Side-chain changes in a nanobody modelled against a bacterial EIIB component

The target is the ascorbate-specific PTS system EIIB component of Shigella flexneri: MTVRILAVCGNGQGSSMIMKMKVDQFLTQSNIDHTVNSCAVGEYKSELSGADIIIASTHIAGEITVTGNKYVVGVRNMLSPADFGPKLLEVIKAHFPQDVK

The starting nanobody, numbered sequentially along its chain, is: QVQLVESGGGLVQAGGSLRLSCAASGRTLSLYNIAWFRQAPGKEREFVAAVIEEGYTIYADSVKGRFTISRDNAKNTVFLQMNSLKPEDTAVYYCAAISIYVIARDESQFPYWGQGTQVTVSS

Predicted starting complex, target first:
């Protein structure tokens, strides 16, 4: 099984790709079975079915509603593993422990 | 386990104010994002407000401008100041806690709940 990450940003495609790359690199280095996709804030609802964890800046994250076994993680700097990393790992370990290698 | 106890509910006239408290014990409140929910008779429990990491606040549209949520980690307590109360604010108010790392607005996501405090607003 693989935890599915959706990075949601307010910016266009360029920032989304960089965020996706940073999250992918961090989770790979952390030995987590994962996938990462990204989208703009206007498109996240159509992407929710394929996501387990949604990561976004705090302001965007506060507007996202999910139910069930899906979790929203808010961060100050989407490009900083020092900011998003500990938060992602805690949520993964707490709710998706089967995906920790 | 964090334990949550609400207080400050009661009967108030429309246009009045109440201040609710959510006191935490067993764990430090700094480990949690805290939200208030409310449930009126015959209705589903609904999100009211949340205070999350670094003091960011989130409000339901129905309470914006009237309610203020605040956190006092030294007192291990979250407050909900409710001003300009309306009869439709009548409900049992619950505080709920989730990991400081998770932002949530749906009741099914919160693992820790208080027992609730009744707020009744008469016209």
């Amino acid at each position: 099984m693989t935890v599915r990450i959706l990075a949601v940003c307010g910016n266009g495609q360029g920032s989304s790709m960089i965020m996706k790359m940073k999250v992918d690199q961090f989770l790979t280095q952390s030995n987590i079975d994962h996938t990462v996709n990204s989208c703009a804030v206007g498109e996240y609802k159509s992407e929710l079915s394929g996501a387990d964890i949604i990561i976004a800046s705090t302001h965007i994250a506060g507007e996202i509603t999910v139910t069930g076994n899906k979790y929203v993680v808010g961060v100050r700097n989407m490009l900083s593993p020092a900011d998003f990393g500990p938060k992602l790992l805690e949520v993964i370990k707490a709710h998706f422990p089967q995906d920790v290698k | 386990q964090v334990q949550l106890v609400e207080s400050g509910g009661g009967l108030v006239q429309a246009g009045g104010s109440l201040r609710l408290s959510c006191a935490a014990s067993g764990r430090t409140l700094s480990l949690y994002n805290i939200a208030w929910f409310r449930q009126a008779p015959g209705k589903e429990r609904e999100f009211v407000a949340a205070v999350i990491e670094e003091g960011y606040t989130i409000y339901a549209d129905s309470v914006k401008g009237r309610f203020t949520i605040s956190r006092d980690n030294a007192k291990n307590t979250v407050f909900l100041q409710m001003n300009s109360l309306k009869p439709e604010d009548t409900a049992v108010y619950y505080c709920a806690a989730i990991s400081i790392y998770v932002i949530a607005r749906d009741e099914s996501q919160f693992p820790y709940w208080g027992q609730g405090t009744q707020v009744t607003v008469s016209s």

All structures and binding outcomes here are computed predictions, not laboratory measurements.

The first candidate, Y56H/Y101R, alters the starting design, which serves as the initial reference. The binder's Tyr56, in CDR2, rests on the target's Thr58 and His59, and its Tyr101, in CDR3, on Lys87 and Glu90. The pair of changes seems to hurt predicted binding. No reliable pose emerges, and neither change can be blamed alone.

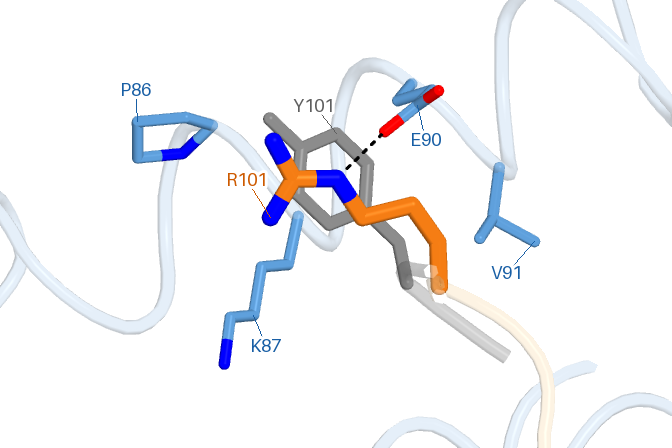
Y101R beside the target's Lys87 and Glu90, with the old side chain gray, the new one orange and target residues blue. These views use one predicted model apiece and draw its polar contacts as dashes; the text follows the consensus of the predictions, so the two can differ.

Y56E exchanges the ring lying on the target's Thr58 and His59 for an acid. It is likely a large setback for predicted binding. The complex cannot be placed with confidence, but this helical patch may tolerate a negative charge poorly.

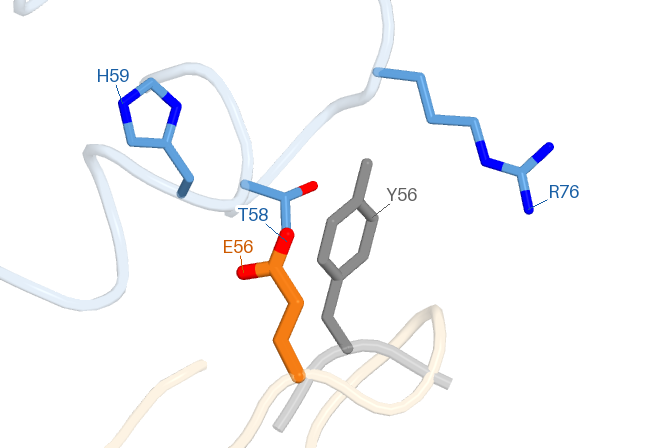
Y56E with the target's Thr58, His59 and Arg76.

Y56L offers the same two target residues a branched, nonpolar side chain. When it is applied, modelled contact with the target should weaken. The pose is again uncertain, which suggests that hydrophobicity alone does not replace tyrosine.

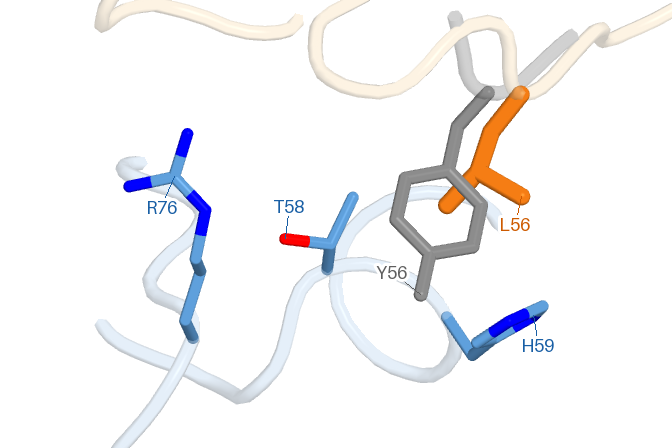
Y56L near Thr58, His59 and Arg76 of the target.

I58S shortens a CDR2 residue that covers the target's Gly62. The change seems to hurt predicted binding. No dependable pose results; since glycine has no side chain, the binder may need to supply the bulk for this contact.

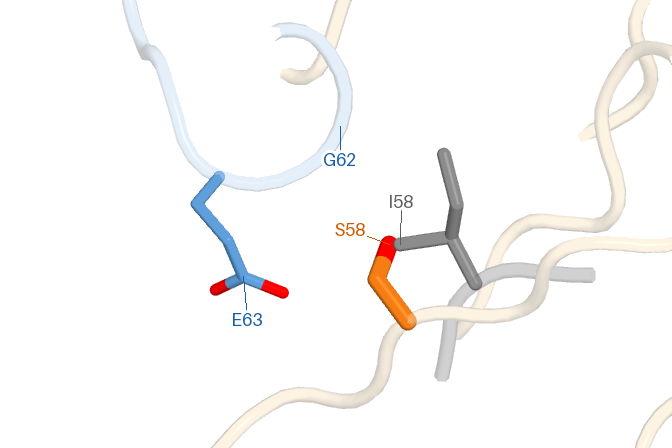
I58S opposite the target's Gly62 and Glu63.

Y56Q puts a neutral amide in place of the ring against the target's Thr58 and His59. It is likely a setback in the prediction. The binding geometry is unresolved, so the cause is unclear and the starting design remains the reference.

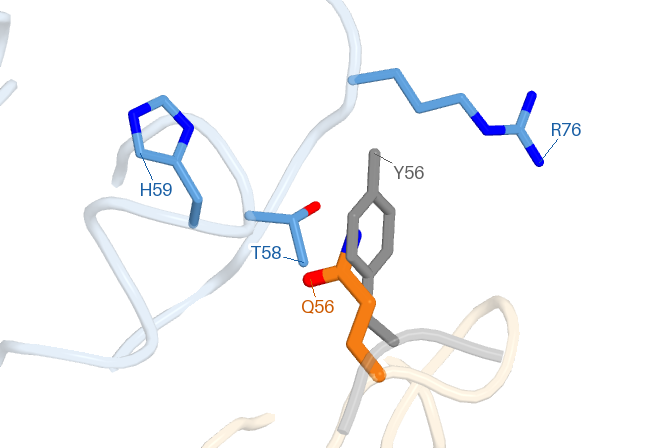
Y56Q alongside the target's Thr58, His59 and Arg76.

Y101N reduces the CDR3 residue that leans on the target's Lys87 and Glu90. When it is applied, predicted contact should strengthen. Asn101 still touches both and adds a hydrogen bond to Glu90, so a compact polar group may suit this charged helix face better than a ring. The candidate becomes the reference.

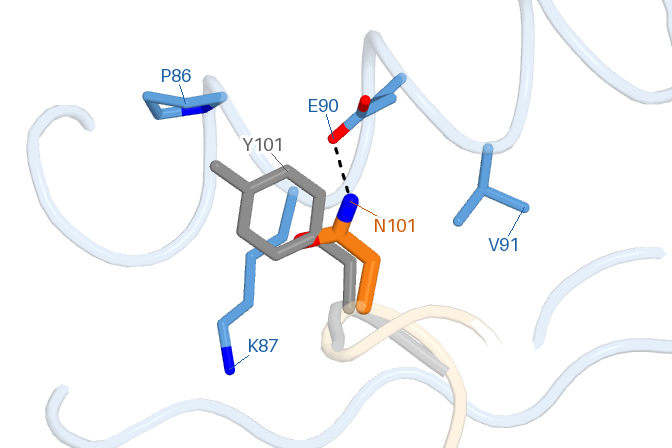
Y101N with the target's Pro86, Lys87, Glu90 and Val91.

R105Y replaces a CDR3 arginine that hydrogen-bonds to the backbone of the target's Gly62. The change seems to hurt predicted binding badly. No trustworthy pose is found. A rigid ring plausibly cannot reach backbone oxygens as a long, flexible, basic side chain can.

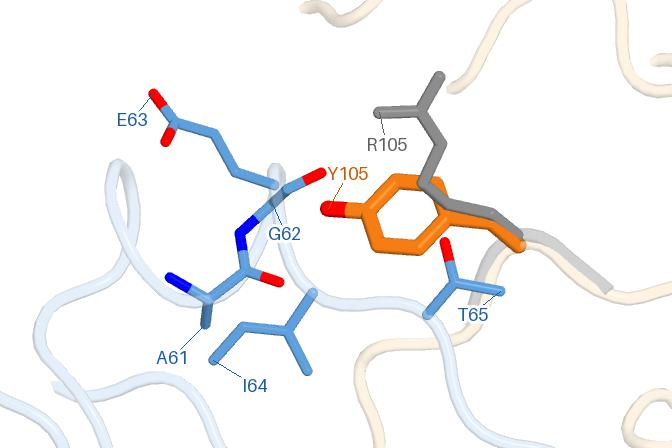
R105Y laid onto the earlier design's pose, near target residues Ala61 to Thr65.

D106M removes the charge from a CDR3 residue touching the target's Thr67. It is likely a setback for modelled binding. Met106 keeps that contact, and the binder's Ile103 gains packing on the target's Val72, so the contacts do not explain the decline.

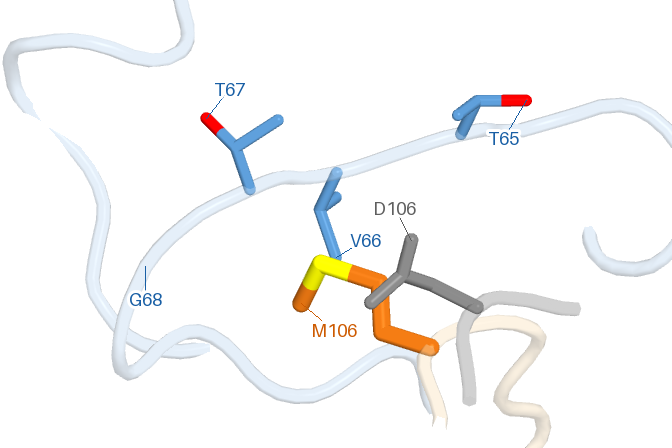
D106M beside the target's Thr65, Val66, Thr67 and Gly68.

V102I/I103V swaps neighbouring CDR3 side chains. Val102 lies on the target's Tyr71, while Ile103 touches Ala61 and forms a backbone hydrogen bond with the strand residue Val72. When the swap is applied, predicted contact should strengthen. Val103 preserves both interactions, and Ile102 reaches the target's Val91 as well as Tyr71. Fuller nonpolar packing may be the reason, although the changes are not tested separately. Both enter the reference.

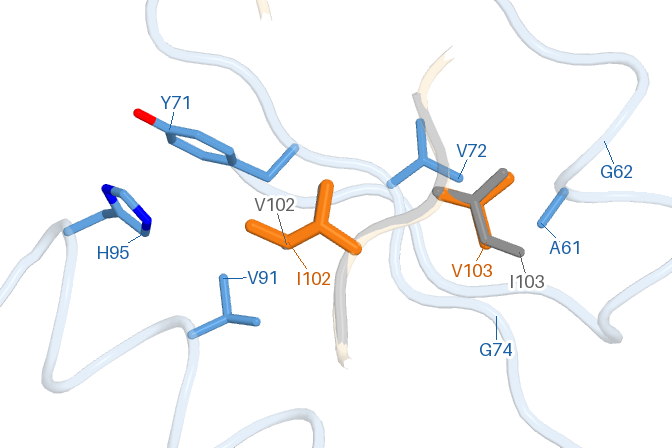
V102I/I103V among the target's Ala61, Tyr71, Val72 and Val91.

I100P alters a CDR3 residue that only grazes the target's Lys87. The change seems to hurt predicted binding. Proline is equally marginal there, but the binder's Gln109 loses its packing on the target's Val66. Proline restricts the backbone and may thereby shift the loop.

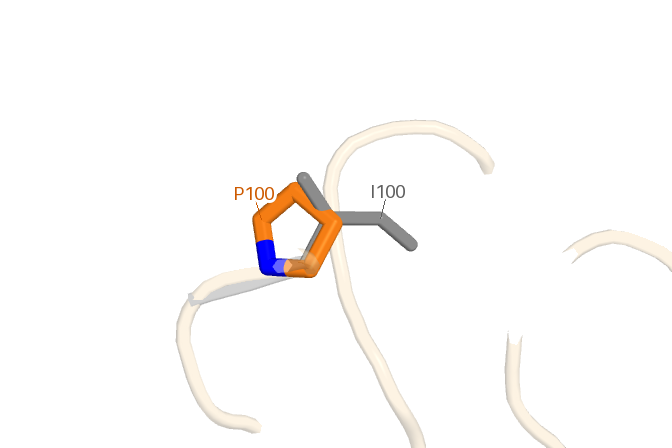
I100P, with no target residue close enough to be drawn.

A104S adds a hydroxyl to a CDR3 residue with no stable target contact. It is likely an improvement in predicted binding. Ser104 makes no lasting contact either, but others shift. The binder's Glu54 and Val103 gain packing on Arg76 and Val72, respectively, and its Arg105 bonds to the Ile64 backbone. Meanwhile its Asp106 leaves Thr67, and its Gln109 leaves Val66 and Gly68. The benefit is presumably indirect, through loop conformation, and Ser104 is carried forward.

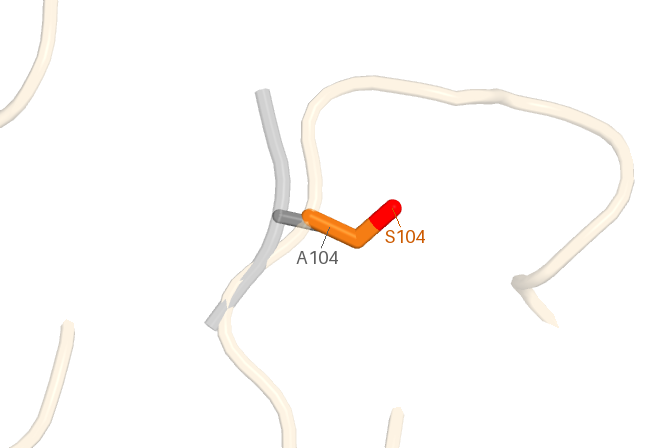
A104S, with no target residue near enough to be shown.

Y56Q returns on this reference, where Tyr56 still rests on the target's Thr58 and His59. When it is applied, predicted binding should persist about unchanged. Gln56 touches both residues and hydrogen-bonds to His59. The ring thus appears dispensable here, perhaps because the revised CDR3 holds the pose more securely. The reference keeps Tyr56.

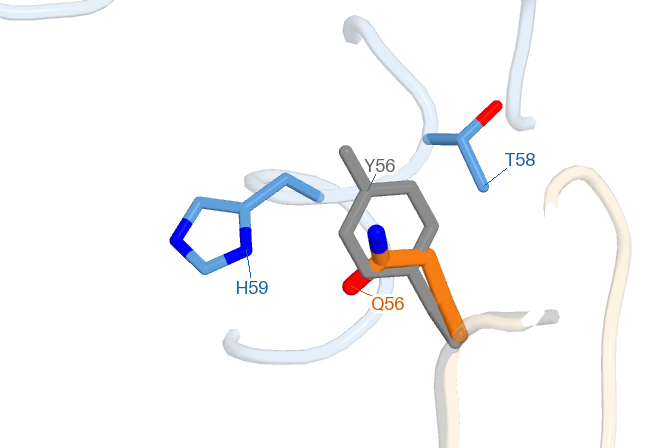
Y56Q against the target's Thr58 and His59.

N101E/V103T alters Asn101, which touches the target's Lys87 and bonds to Glu90, and Val103, which packs on Ala61 and Val72. The combination seems to hurt predicted binding. Thr103 retains the valine's contacts, including the backbone bond, whereas Glu101 touches Lys87 and Glu90 without the hydrogen bond. Elsewhere the binder's Tyr56 gains a bond to the His59 backbone, but its Ile52 leaves Thr58 and its Arg105 loses the Ile64 bond. An acid beside Glu90, a hydroxyl in a nonpolar site, or both could be responsible.

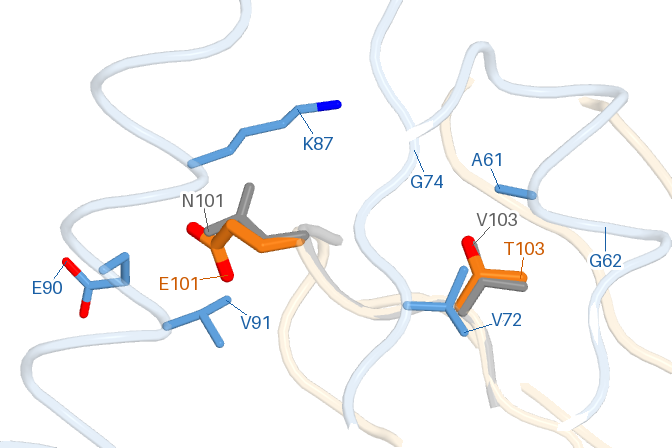
N101E/V103T with the target's Ala61, Val72, Lys87 and Glu90.

N101T/R105K changes the same asparagine, at the target's Lys87 and Glu90, along with Arg105, which touches Thr65 and bonds to the backbones of Gly62 and Ile64. It is likely an improvement in modelled binding. Thr101 keeps the asparagine's interactions and adds packing on Val73 and a backbone hydrogen bond with Gly74. Lys105 trades the arginine's contacts for a hydrogen bond to Thr65, and the binder's Ser99 now bonds to Glu90. Closer pairing with the target strand may explain the gain, though neither change is isolated. This candidate becomes the reference.

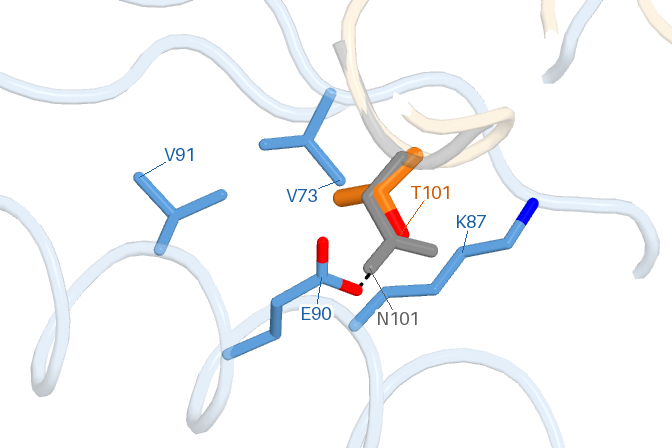
N101T with the target's Val73, Lys87, Glu90 and Val91.

E53D/S99E shortens Glu53 in CDR2, which forms salt bridges with the target's Arg76 and Lys87, and replaces Ser99 in CDR3, which bonds to Glu90. When it is applied, predicted contact should weaken sharply. Asp53 reaches only Arg76, and Glu99 sets a negative charge close to Glu90. The binder's Thr101 loses its Val73 packing and Glu90 bond, while its Glu54 gives up a bond to Thr58 and gains a salt bridge with Arg76. Shorter reach and charge repulsion may both contribute.

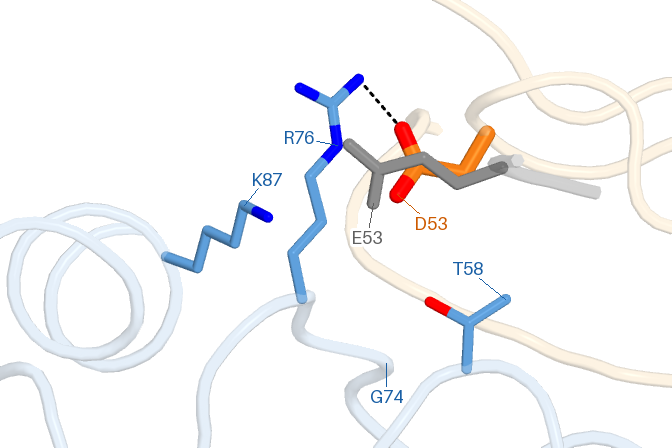
E53D near the target's Arg76 and Lys87.

I52Y enlarges a CDR2 residue packed against the target's Thr58. The change seems to hurt predicted binding severely. Tyr52 merely brushes Thr58 and Gly62, and the binder's Glu54 loses its hydrogen bond to Thr58. The ring probably fits too poorly to let CDR2 settle on the helix.

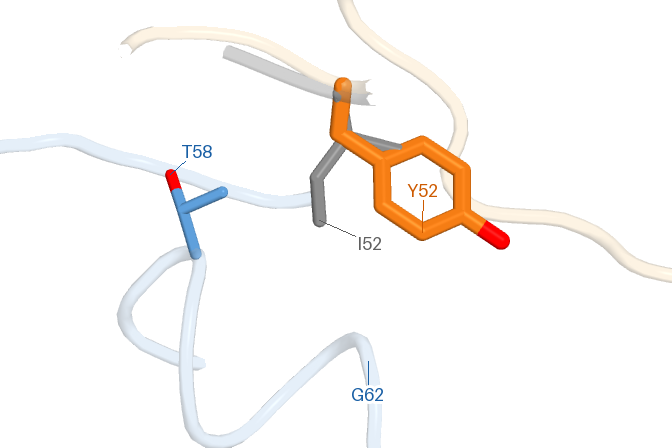
I52Y facing the target's Thr58 and Gly62.

The best design overall carries Y101T/V102I/I103V/A104S/R105K. It is predicted to bind far better than the start, with a confidently modelled interface, and its sequence is: QVQLVESGGGLVQAGGSLRLSCAASGRTLSLYNIAWFRQAPGKEREFVAAVIEEGYTIYADSVKGRFTISRDNAKNTVFLQMNSLKPEDTAVYYCAAISITIVSKDESQFPYWGQGTQVTVSS

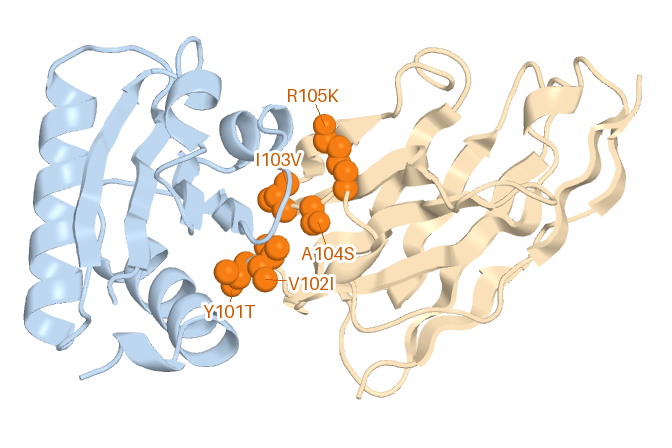
The final complex, with the target pale blue, the binder pale orange and side chains that differ from the start as orange spheres.

For this target, the predictions favor a CDR3 that pairs with the strand at Val72 and Gly74 through the backbones of binder positions 103 and 101. They favor a small, neutral hydrogen-bonding residue at 101, branched nonpolar residues at 102 and 103 against the target's Val91, Ala61 and Val72, serine at 104, and a flexible basic residue at 105 near Thr65. The binder's Ser99 supplies a further donor to Glu90, and its Gln109 contacts Lys70 and Tyr71.

In CDR2, the predictions favor isoleucines at 52 and 58 over the target's Thr58 and Gly62, glutamate at 53 to span Arg76 and Lys87, and Glu54 beside Thr58 and Arg76. Tyrosine is the safer choice at 56, with glutamine matching it only after CDR3 is revised. They disfavor rings at 52 and 105, an acid or leucine at 56, serine at 58, proline at 100 and methionine at 106. Acids facing the target's Glu90 also look unpromising, although that evidence comes only from paired changes.